A flat, greasy surface with few charges is hard to bind specifically, and the active-site face of thioredoxin, a small redox protein, poses that problem. An exposed tryptophan sits beside a cysteine, a glycine and a proline. Next to them run loops whose backbone can pair with a partner's backbone, and a few polar and charged side chains stand at the rim. A binder has to cover the greasy part without leaving its own polar groups stranded. The structures and the binding outcomes described here are all computed; none has been measured.

Target, bacterial thioredoxin: MAAKAVTEHEWEAEVLQSPVPVLVDFWAIWCGPCRLIAPIVEELAVQYAGKLKVLKVDVDKEQNLAIRHGIMSIPTLLLFKNGQVVDQIVGALPKGVIEERVKRHLD
Starting binder, 80 residues: QPAYPLFFALAARKIRKEYFKKLGVPEKEFNEIFSKALDRVYKERREEIYKIKSVEELLNSEEYRKLIEYLIEEYEKRLQ

This is the structural model for those sequences.
Amino acid sequence: MAAKAVTEHEWEAEVLQSPVPVLVDFWAIWCGPCRLIAPIVEELAVQYAGKLKVLKVDVDKEQNLAIRHGIMSIPTLLLFKNGQVVDQIVGALPKGVIEERVKRHLD
Amino acid sequence: QPAYPLFFALAARKIRKEYFKKLGVPEKEFNEIFSKALDRVYKERREEIYKIKSVEELLNSEEYRKLIEYLIEEYEKRLQ
């Protein structure tokens, strides 16, 4: 799987210190809409390998990460660039919409 | 476009701890029945769910009572 799980203790290295933008998928197994975007998230991880890091946070296992980032509903995608949130995409949106928003931040 | 409020993660943990952990139900099985039960509540009471603004409101809601009811029904189906 090109999209990797990430935990709180990995966060600094994997997300904040990443040399490329990071797309983070906040999800849970019981979330029907999360399952709708999972293949889209995986496609983006493959398509933009080397230019975009794609990670997943299971909110049931990483509750503090979700709270810290103000996640109010899932799925929510956060886009990080240089350690800062540059976009937030809430809900199960079409691939084209998600991809266009991500692409704006890729150099 | 649909998104499920995150306070359902708290509801899942509370319900599992209070009702299902003592029954010896594995976490995987609980997650499967919770998913089915939540999808049923969402399908039936979508607009009511979006009016709930806090965990406290959820715990006092008919949606929470229905969620528990459907969880028990899904669990009982697996016993047969």

In the starting model, the binder's N-terminal loop and first two helices cover the site. Binder Tyr4 lies against target Trp30, Cys31 and Pro33, and its backbone hydrogen-bonds to that of Ile74. Leu6, at the start of helix 1, sits against Val59, Ile71 and Met72, with a backbone hydrogen bond to Met72. Phe8 from helix 1 and Phe34, Ser35 and Leu38 from helix 2 gather around Trp30. Binder Arg13 hydrogen-bonds to target Gln63, and binder Asp39 forms a salt bridge with target Arg35. Each round below changes the best design so far, called the parent.

The first round joins two helix 2 mutations, E27N + F34V. In simulations of the complex with the target, the double variant binds far less favorably than the parent, which is kept. Glu27 has no steady contact with the target, whereas Phe34 lies against Trp30. With both changed, the model no longer settles on a reliable docked arrangement. Valine is smaller than phenylalanine and has no ring to offer the tryptophan, a possible reason, though the pair cannot show which mutation matters.

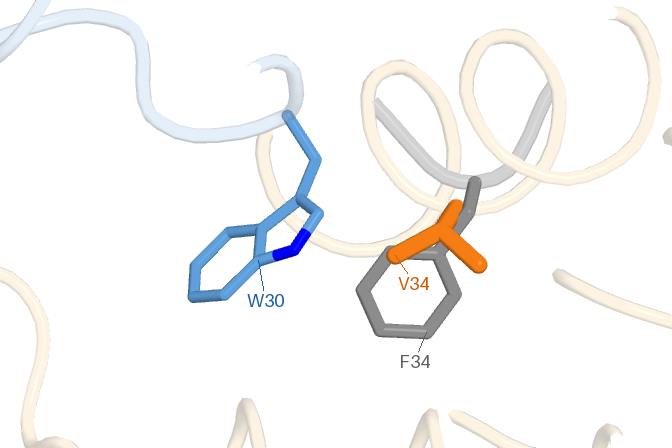
Close-up of F34V on the binder, with the old side chain in gray, the new one orange and target Trp30 in blue. Dashes in these pictures mark polar contacts in a single prediction; the discussion ignores those that don't recur across predictions.

The next round is L6W, at the start of helix 1. Against the target, the L6W form is predicted to perform far worse than the parent, which stays in place. Leu6 fits against Val59, Ile71 and Met72 while its backbone bonds to Met72. With tryptophan there, no dependable pose emerges. The likeliest reason is size: the large double ring may not fit where leucine does.

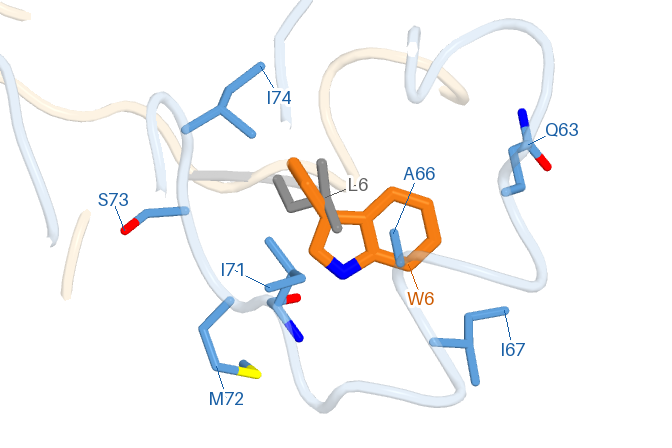
Close-up of L6W on the binder, with target residues including Ile71, Met72 and Ile74.

Here Y4A + L38I is examined, one mutation in the N-terminal loop and one in helix 2. Binding to the target is greatly diminished by the pair, according to the prediction, and the parent is unchanged. Tyr4 covers Trp30, Cys31 and Pro33, and Leu38 also touches Trp30; in the double variant neither placement can be trusted. Alanine removes nearly all of the tyrosine side chain, so lost coverage is a plausible cause, but the two effects are not separated.

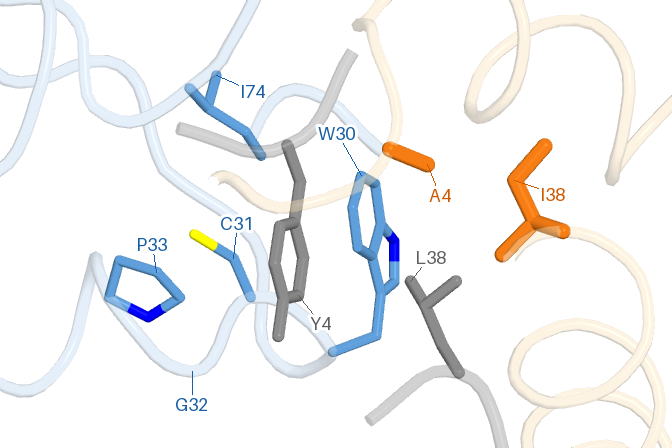
Close-up of Y4A + L38I on the binder, with target Trp30, Cys31, Gly32, Pro33 and Ile74.

Next comes Y19F, in helix 1. The Y19F variant's binding to the target is predicted to outperform the parent's, and Phe19 is carried forward. Neither tyrosine nor phenylalanine has a steady contact with the target here. The modelled differences lie elsewhere on the same helix, where binder Ala12 now touches Trp30 and binder Arg16 forms a salt bridge with target Asp60. These contacts accompany the gain, but how losing one hydroxyl at position 19 would bring them about is not clear.

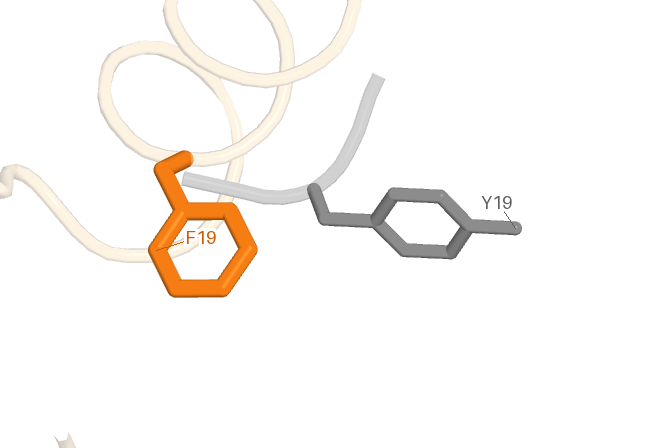
Close-up of Y19F, with the old binder laid onto the new pose and no target residue near enough to be drawn.

Helix 2 is changed again in the following round, by L38F. In simulations of the complex with the target, the L38F variant binds far less favorably than the parent, so Leu38 remains. Leucine rests against Trp30; with phenylalanine the docked position is no longer predicted reliably. An aromatic ring might seem a natural partner for a tryptophan, but this one is bulkier than leucine and may not have the room.

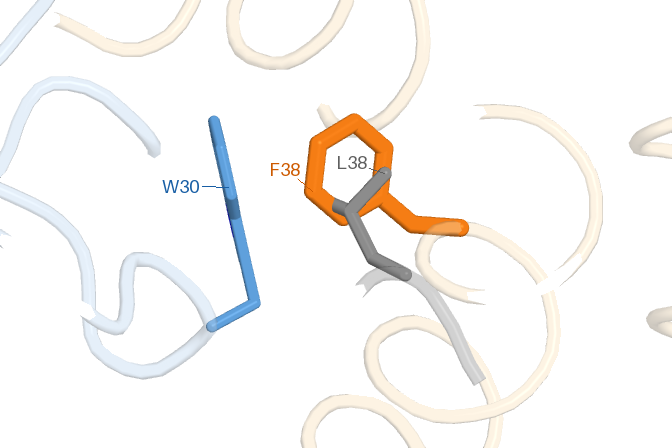
Close-up of L38F on the binder, facing target Trp30.

The mutation F8Y adds a hydroxyl to a helix 1 residue that touches Trp30. Against the target, the F8Y form performs far worse than the parent in the prediction, and Phe8 is retained. The contact with Trp30 gives way to an arrangement the model cannot place with any certainty. The added polar group may be poorly accommodated in greasy surroundings, though the contacts alone do not prove it.

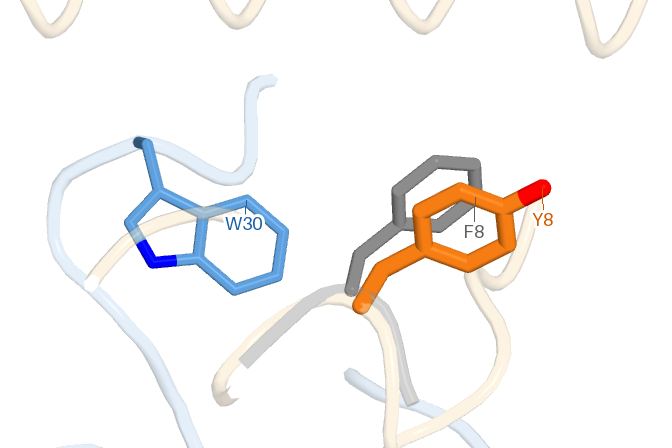
Close-up of F8Y on the binder, facing target Trp30.

Here Y4R + L6Q is examined. Binding to the target is, by prediction, severely diminished by the pair, and the parent stands. Before the change, Tyr4 covers Trp30, Cys31 and Pro33, while Leu6 sits against Val59, Ala66 and Met72; both also make backbone hydrogen bonds, to Ile74 and Met72 respectively. Afterwards no trustworthy pose remains. Two greasy contacts are replaced by a charged and a polar side chain, a likely mismatch with this surface, but the blame cannot be divided here.

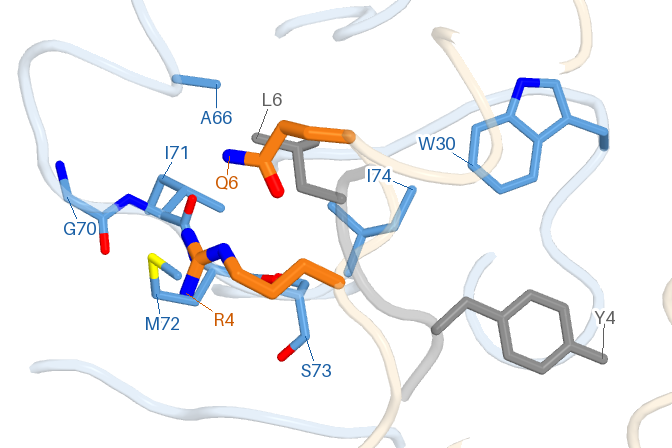
Close-up of Y4R + L6Q, with the variant laid onto the earlier design's pose and target residues including Trp30, Met72 and Ile74.

The next pair is Y4F + I15E. The double variant's binding to the target is expected to outperform the parent's, and both mutations are carried forward. Phe4 keeps the tyrosine's contacts with Trp30, Cys31 and Pro33, as well as the backbone bond to Ile74. Position 15, in helix 1, has no steady contact before or after. Around them the contacts shift: Leu6 trades Met72 for Ile74 in its side-chain packing, Leu10 reaches Gln63 and Arg13 reaches Trp30, while Phe8 and Ala12 both leave Trp30. So mixed an exchange does not say which mutation helps.

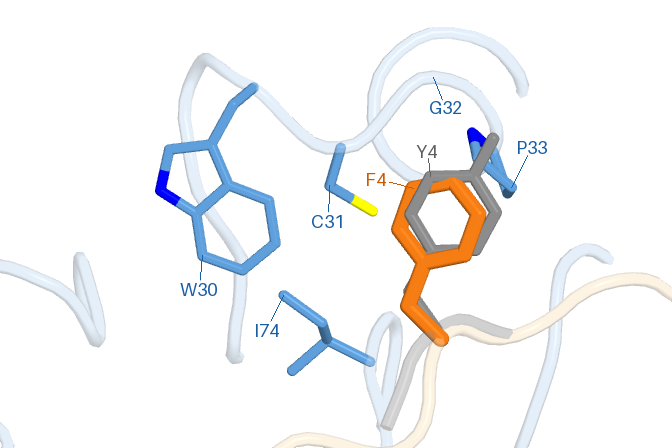
Close-up of Y4F on the binder, with target Trp30, Cys31, Gly32, Pro33 and Ile74.

Position 38 returns with L38G. In simulations of the complex with the target, the L38G variant binds far less favorably than the parent, and Leu38 stays. Glycine has no side chain, so the contact with Trp30 disappears. Its neighbors shift as well: binder Asn31 moves from Ile29 to Trp30, and Ser35 no longer lies against Trp30. The probable reason is a gap that these movements do not fill.

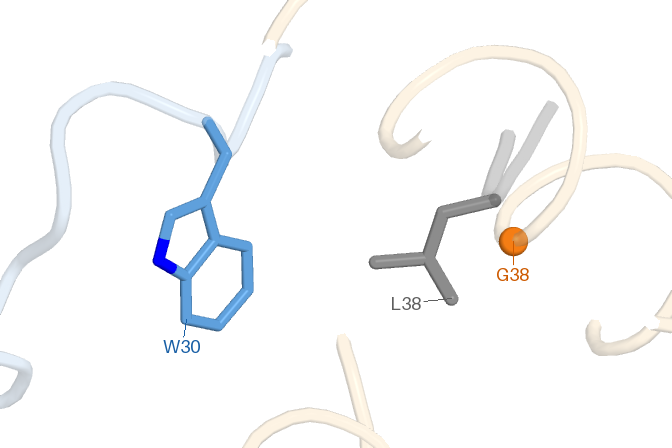
Close-up of L38G on the binder, facing target Trp30.

E76K reverses a charge in helix 4, away from the interface. Against the target, the E76K form performs better than the parent in the prediction, and Lys76 is carried forward. Neither side chain touches the target. In the N-terminal loop, Ala3 gains a contact with Ser73 and Pro2 loses one with Pro33, an even trade that does not explain the improvement.

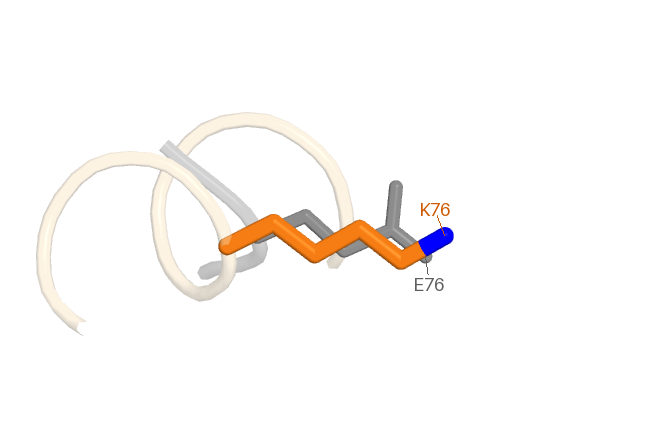
Close-up of E76K on the binder, with no target residue near enough to be drawn.

Here L10M is examined, in helix 1. Binding to the target is diminished by it in the model, plainly though not drastically, and Leu10 is kept. Leucine touches only Gln63, while methionine touches Gln63, Trp30 and Val59. Pro2 also regains Pro33 and a backbone bond to Ala92, though Ala3 gives up Ser73. On contacts alone the variant might look stronger, so they do not explain the result; wider reach is not the same as better predicted binding.

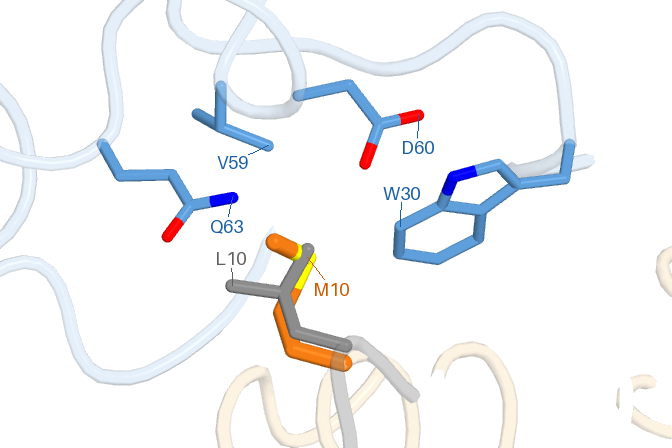
Close-up of L10M on the binder, with target Trp30, Val59, Asp60 and Gln63.

In the next round F4Y restores tyrosine to the loop. The F4Y variant's binding to the target is predicted to outperform the parent's, and Tyr4 is carried forward. In the current parent, Phe4 touches Cys31 and Pro33 but not Trp30; tyrosine touches all three, and the backbone bond to Ile74 persists. The recovered Trp30 contact is a reasonable explanation. The result also makes Phe4 a less likely source of the earlier pair's gain and Glu15 a likelier one, though Glu15 is never tested alone.

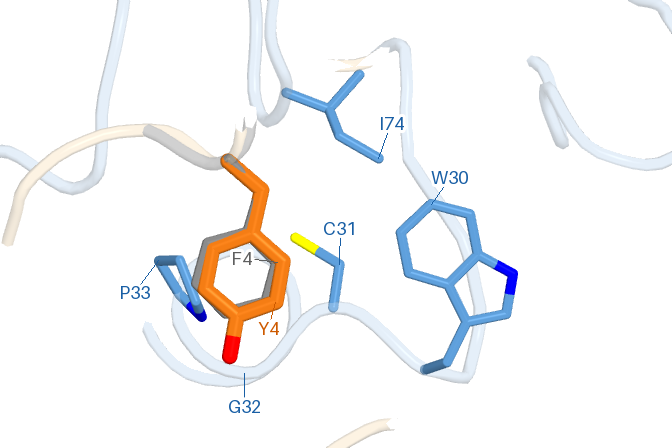
Close-up of F4Y on the binder, with target Trp30, Cys31, Gly32, Pro33 and Ile74.

P5L changes the residue next to Tyr4. In simulations of the complex with the target, the P5L variant binds far less favorably than the parent, and Pro5 remains. Both side chains only graze Met72 and Ser73, so the direct contact hardly differs. The rest of the loop does: Gln1 loses Leu36 and its backbone bond to Ala92, turning to Leu93, while Pro2 takes over the Ala92 bond and meets Pro33. Tyr50, in helix 2, also leaves Ser73. Leucine restrains the backbone less than proline, which may let the loop shift.

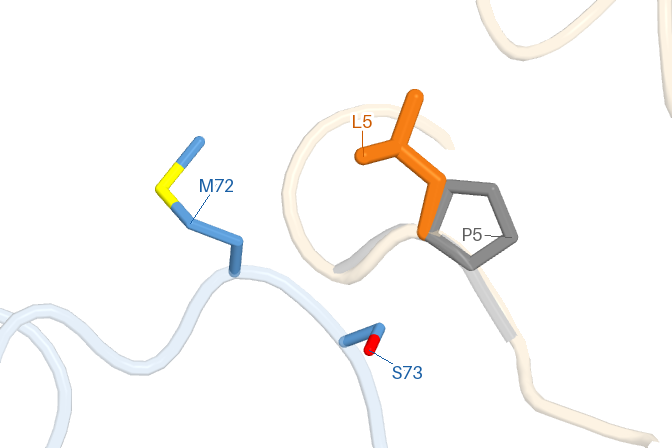
Close-up of P5L on the binder, with target Met72 and Ser73.

F34W puts a larger aromatic residue in helix 2. Against the target, the F34W form is predicted to perform far worse than the parent, and Phe34 stays. Despite its size, the new tryptophan makes only marginal contact with target Trp30. Leu6, Asp39 and Tyr42 move onto Trp30 instead, while Arg13 loses both Trp30 and its salt bridge with target Asp60, and Asn31 leaves Ile29. The extra bulk probably disturbs the fit around it.

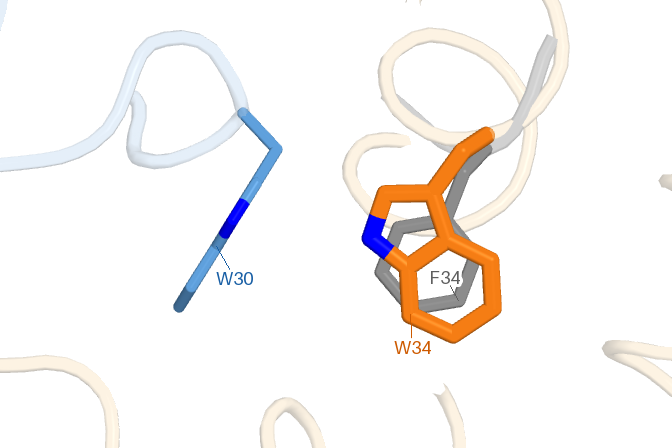
Close-up of F34W, with the old binder laid onto the new pose and target Trp30 shown.

Here Y4R is examined on its own. Binding to the target is strongly diminished by it, the model suggests, and Tyr4 is retained. Arginine keeps Pro33 and the backbone bond to Ile74 but loses Trp30 and Cys31; Leu6 gains Trp30 without making up the difference. A charged, ringless side chain is likely a poor substitute for tyrosine on this greasy patch. Arginine alone is thus enough to do harm, at least in this parent.

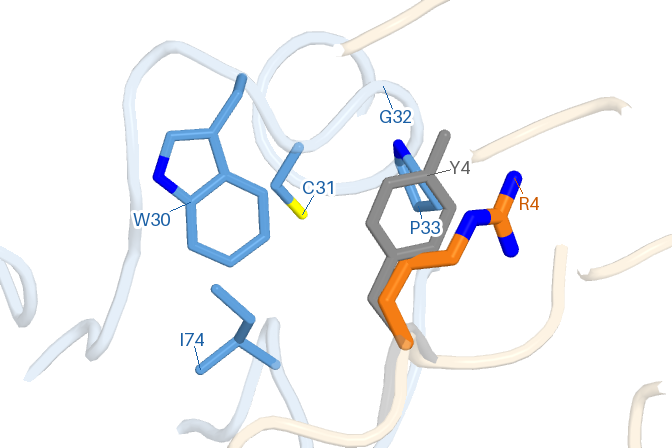
Close-up of Y4R on the binder, with target Trp30, Cys31, Gly32, Pro33 and Ile74.

A3V makes a small loop residue somewhat larger. The A3V variant's binding to the target is predicted to fall far short of the parent's, and Ala3 is kept. Valine still touches Ser73, but Gln1 loses both Leu36 and its backbone bond to Ala92. The added bulk may push the chain's start out of place.

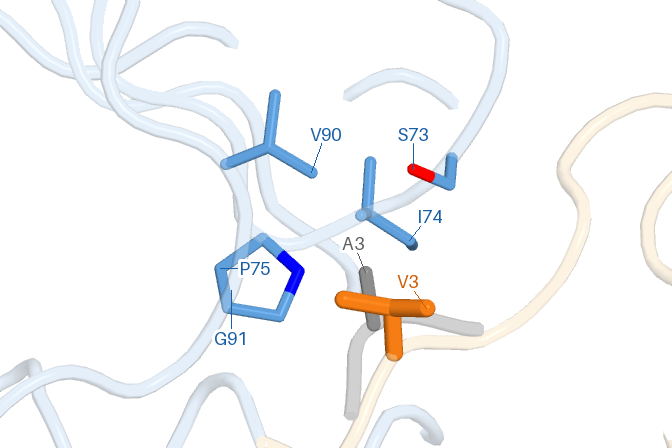
Close-up of A3V on the binder, with target Ser73, Ile74, Pro75, Val90 and Gly91.

N31Q lengthens a polar side chain in helix 2 without changing its chemistry. In simulations of the complex with the target, the N31Q variant binds far less favorably than the parent, and Asn31 stays. Asparagine sits against Ile29; with glutamine no well-defined pose is found. Since the two share the same amide group, the extra length is the likelier problem.

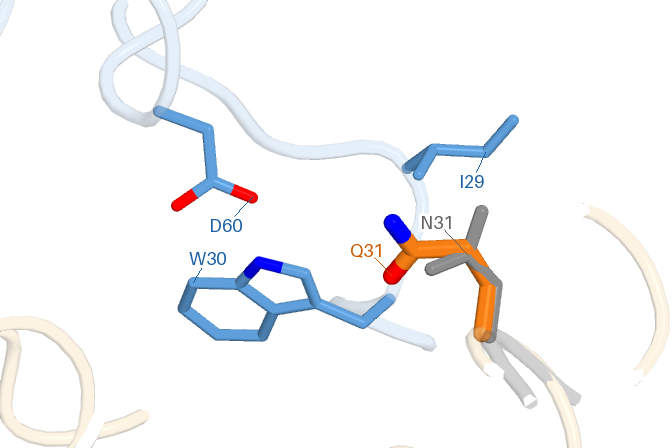
Close-up of N31Q on the binder, with target Ile29, Trp30 and Asp60.

L6N is the next mutation. Against the target, the L6N form performs far worse than the parent in the prediction, and Leu6 remains. Leucine lies against Val59, Ile71 and Ile74, and its backbone bonds to Met72. With asparagine, the model loses a reliable placement. A polar side chain probably suits these greasy neighbors badly.

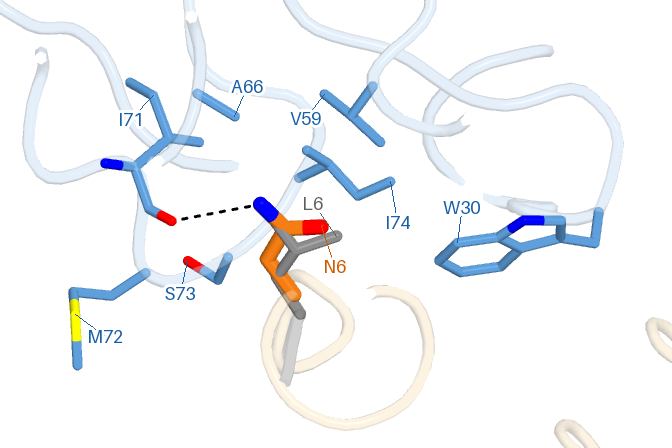
Close-up of L6N on the binder, with target residues including Val59, Ile71, Met72 and Ile74.

The best design overall is therefore the one reached with F4Y. It differs from the start by I15E, Y19F and E76K, has the original Tyr4, and is predicted to bind far better than the starting binder.

Final binder: QPAYPLFFALAARKERKEFFKKLGVPEKEFNEIFSKALDRVYKERREEIYKIKSVEELLNSEEYRKLIEYLIEEYKKRLQ

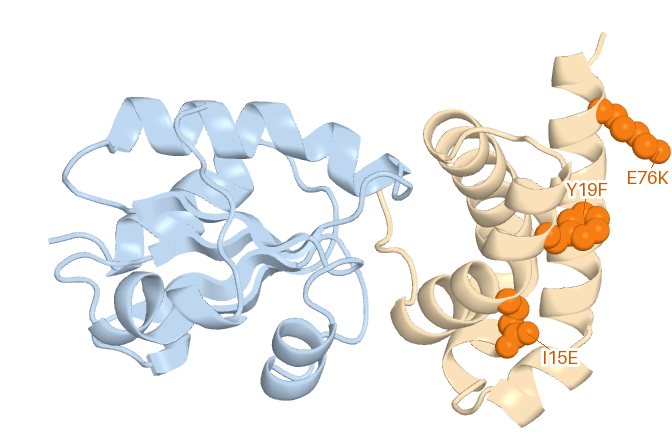
The whole final complex, with the target in pale blue, the binder in pale orange and the side chains that differ from the start as orange spheres.

What the predictions favor for this target is a close-fitting, mostly greasy surface centered on Trp30. Position 4 wants tyrosine, which covers Trp30, Cys31 and Pro33; phenylalanine is tolerable but weaker in the later parent, and arginine is poor. Position 6 wants leucine against Val59, Ile71 and Ile74: tryptophan and asparagine both fail there, and glutamine fails in a pair. On helix 2, position 34 favors phenylalanine over tryptophan, and probably over valine, which was tried only in a pair. Position 38 favors leucine over phenylalanine or glycine, with isoleucine also tried only in a pair.

Smaller details count too. Position 3 should stay small, position 5 should stay proline, and position 31 favors asparagine over its longer relative. Leucine is preferred to methionine at position 10, despite methionine's extra contacts. Phenylalanine is preferred to tyrosine at position 8, although its contact with Trp30 is not essential, since a better design lacks it. In the final model, binder Arg13 pairs with target Asp60 and the side chain of binder Ser35 hydrogen-bonds to target Arg35 and to the backbone of Trp30; these look useful but were never tested directly.

The things to avoid are bulk where the fit is already close, polar or charged groups facing the greasy patch, and gaps beside Trp30. The residues that set the final design apart, Glu15, Phe19 and Lys76, have no steady contact with the target, so positions outside the interface deserve attention as well, even when the contacts cannot say why they help.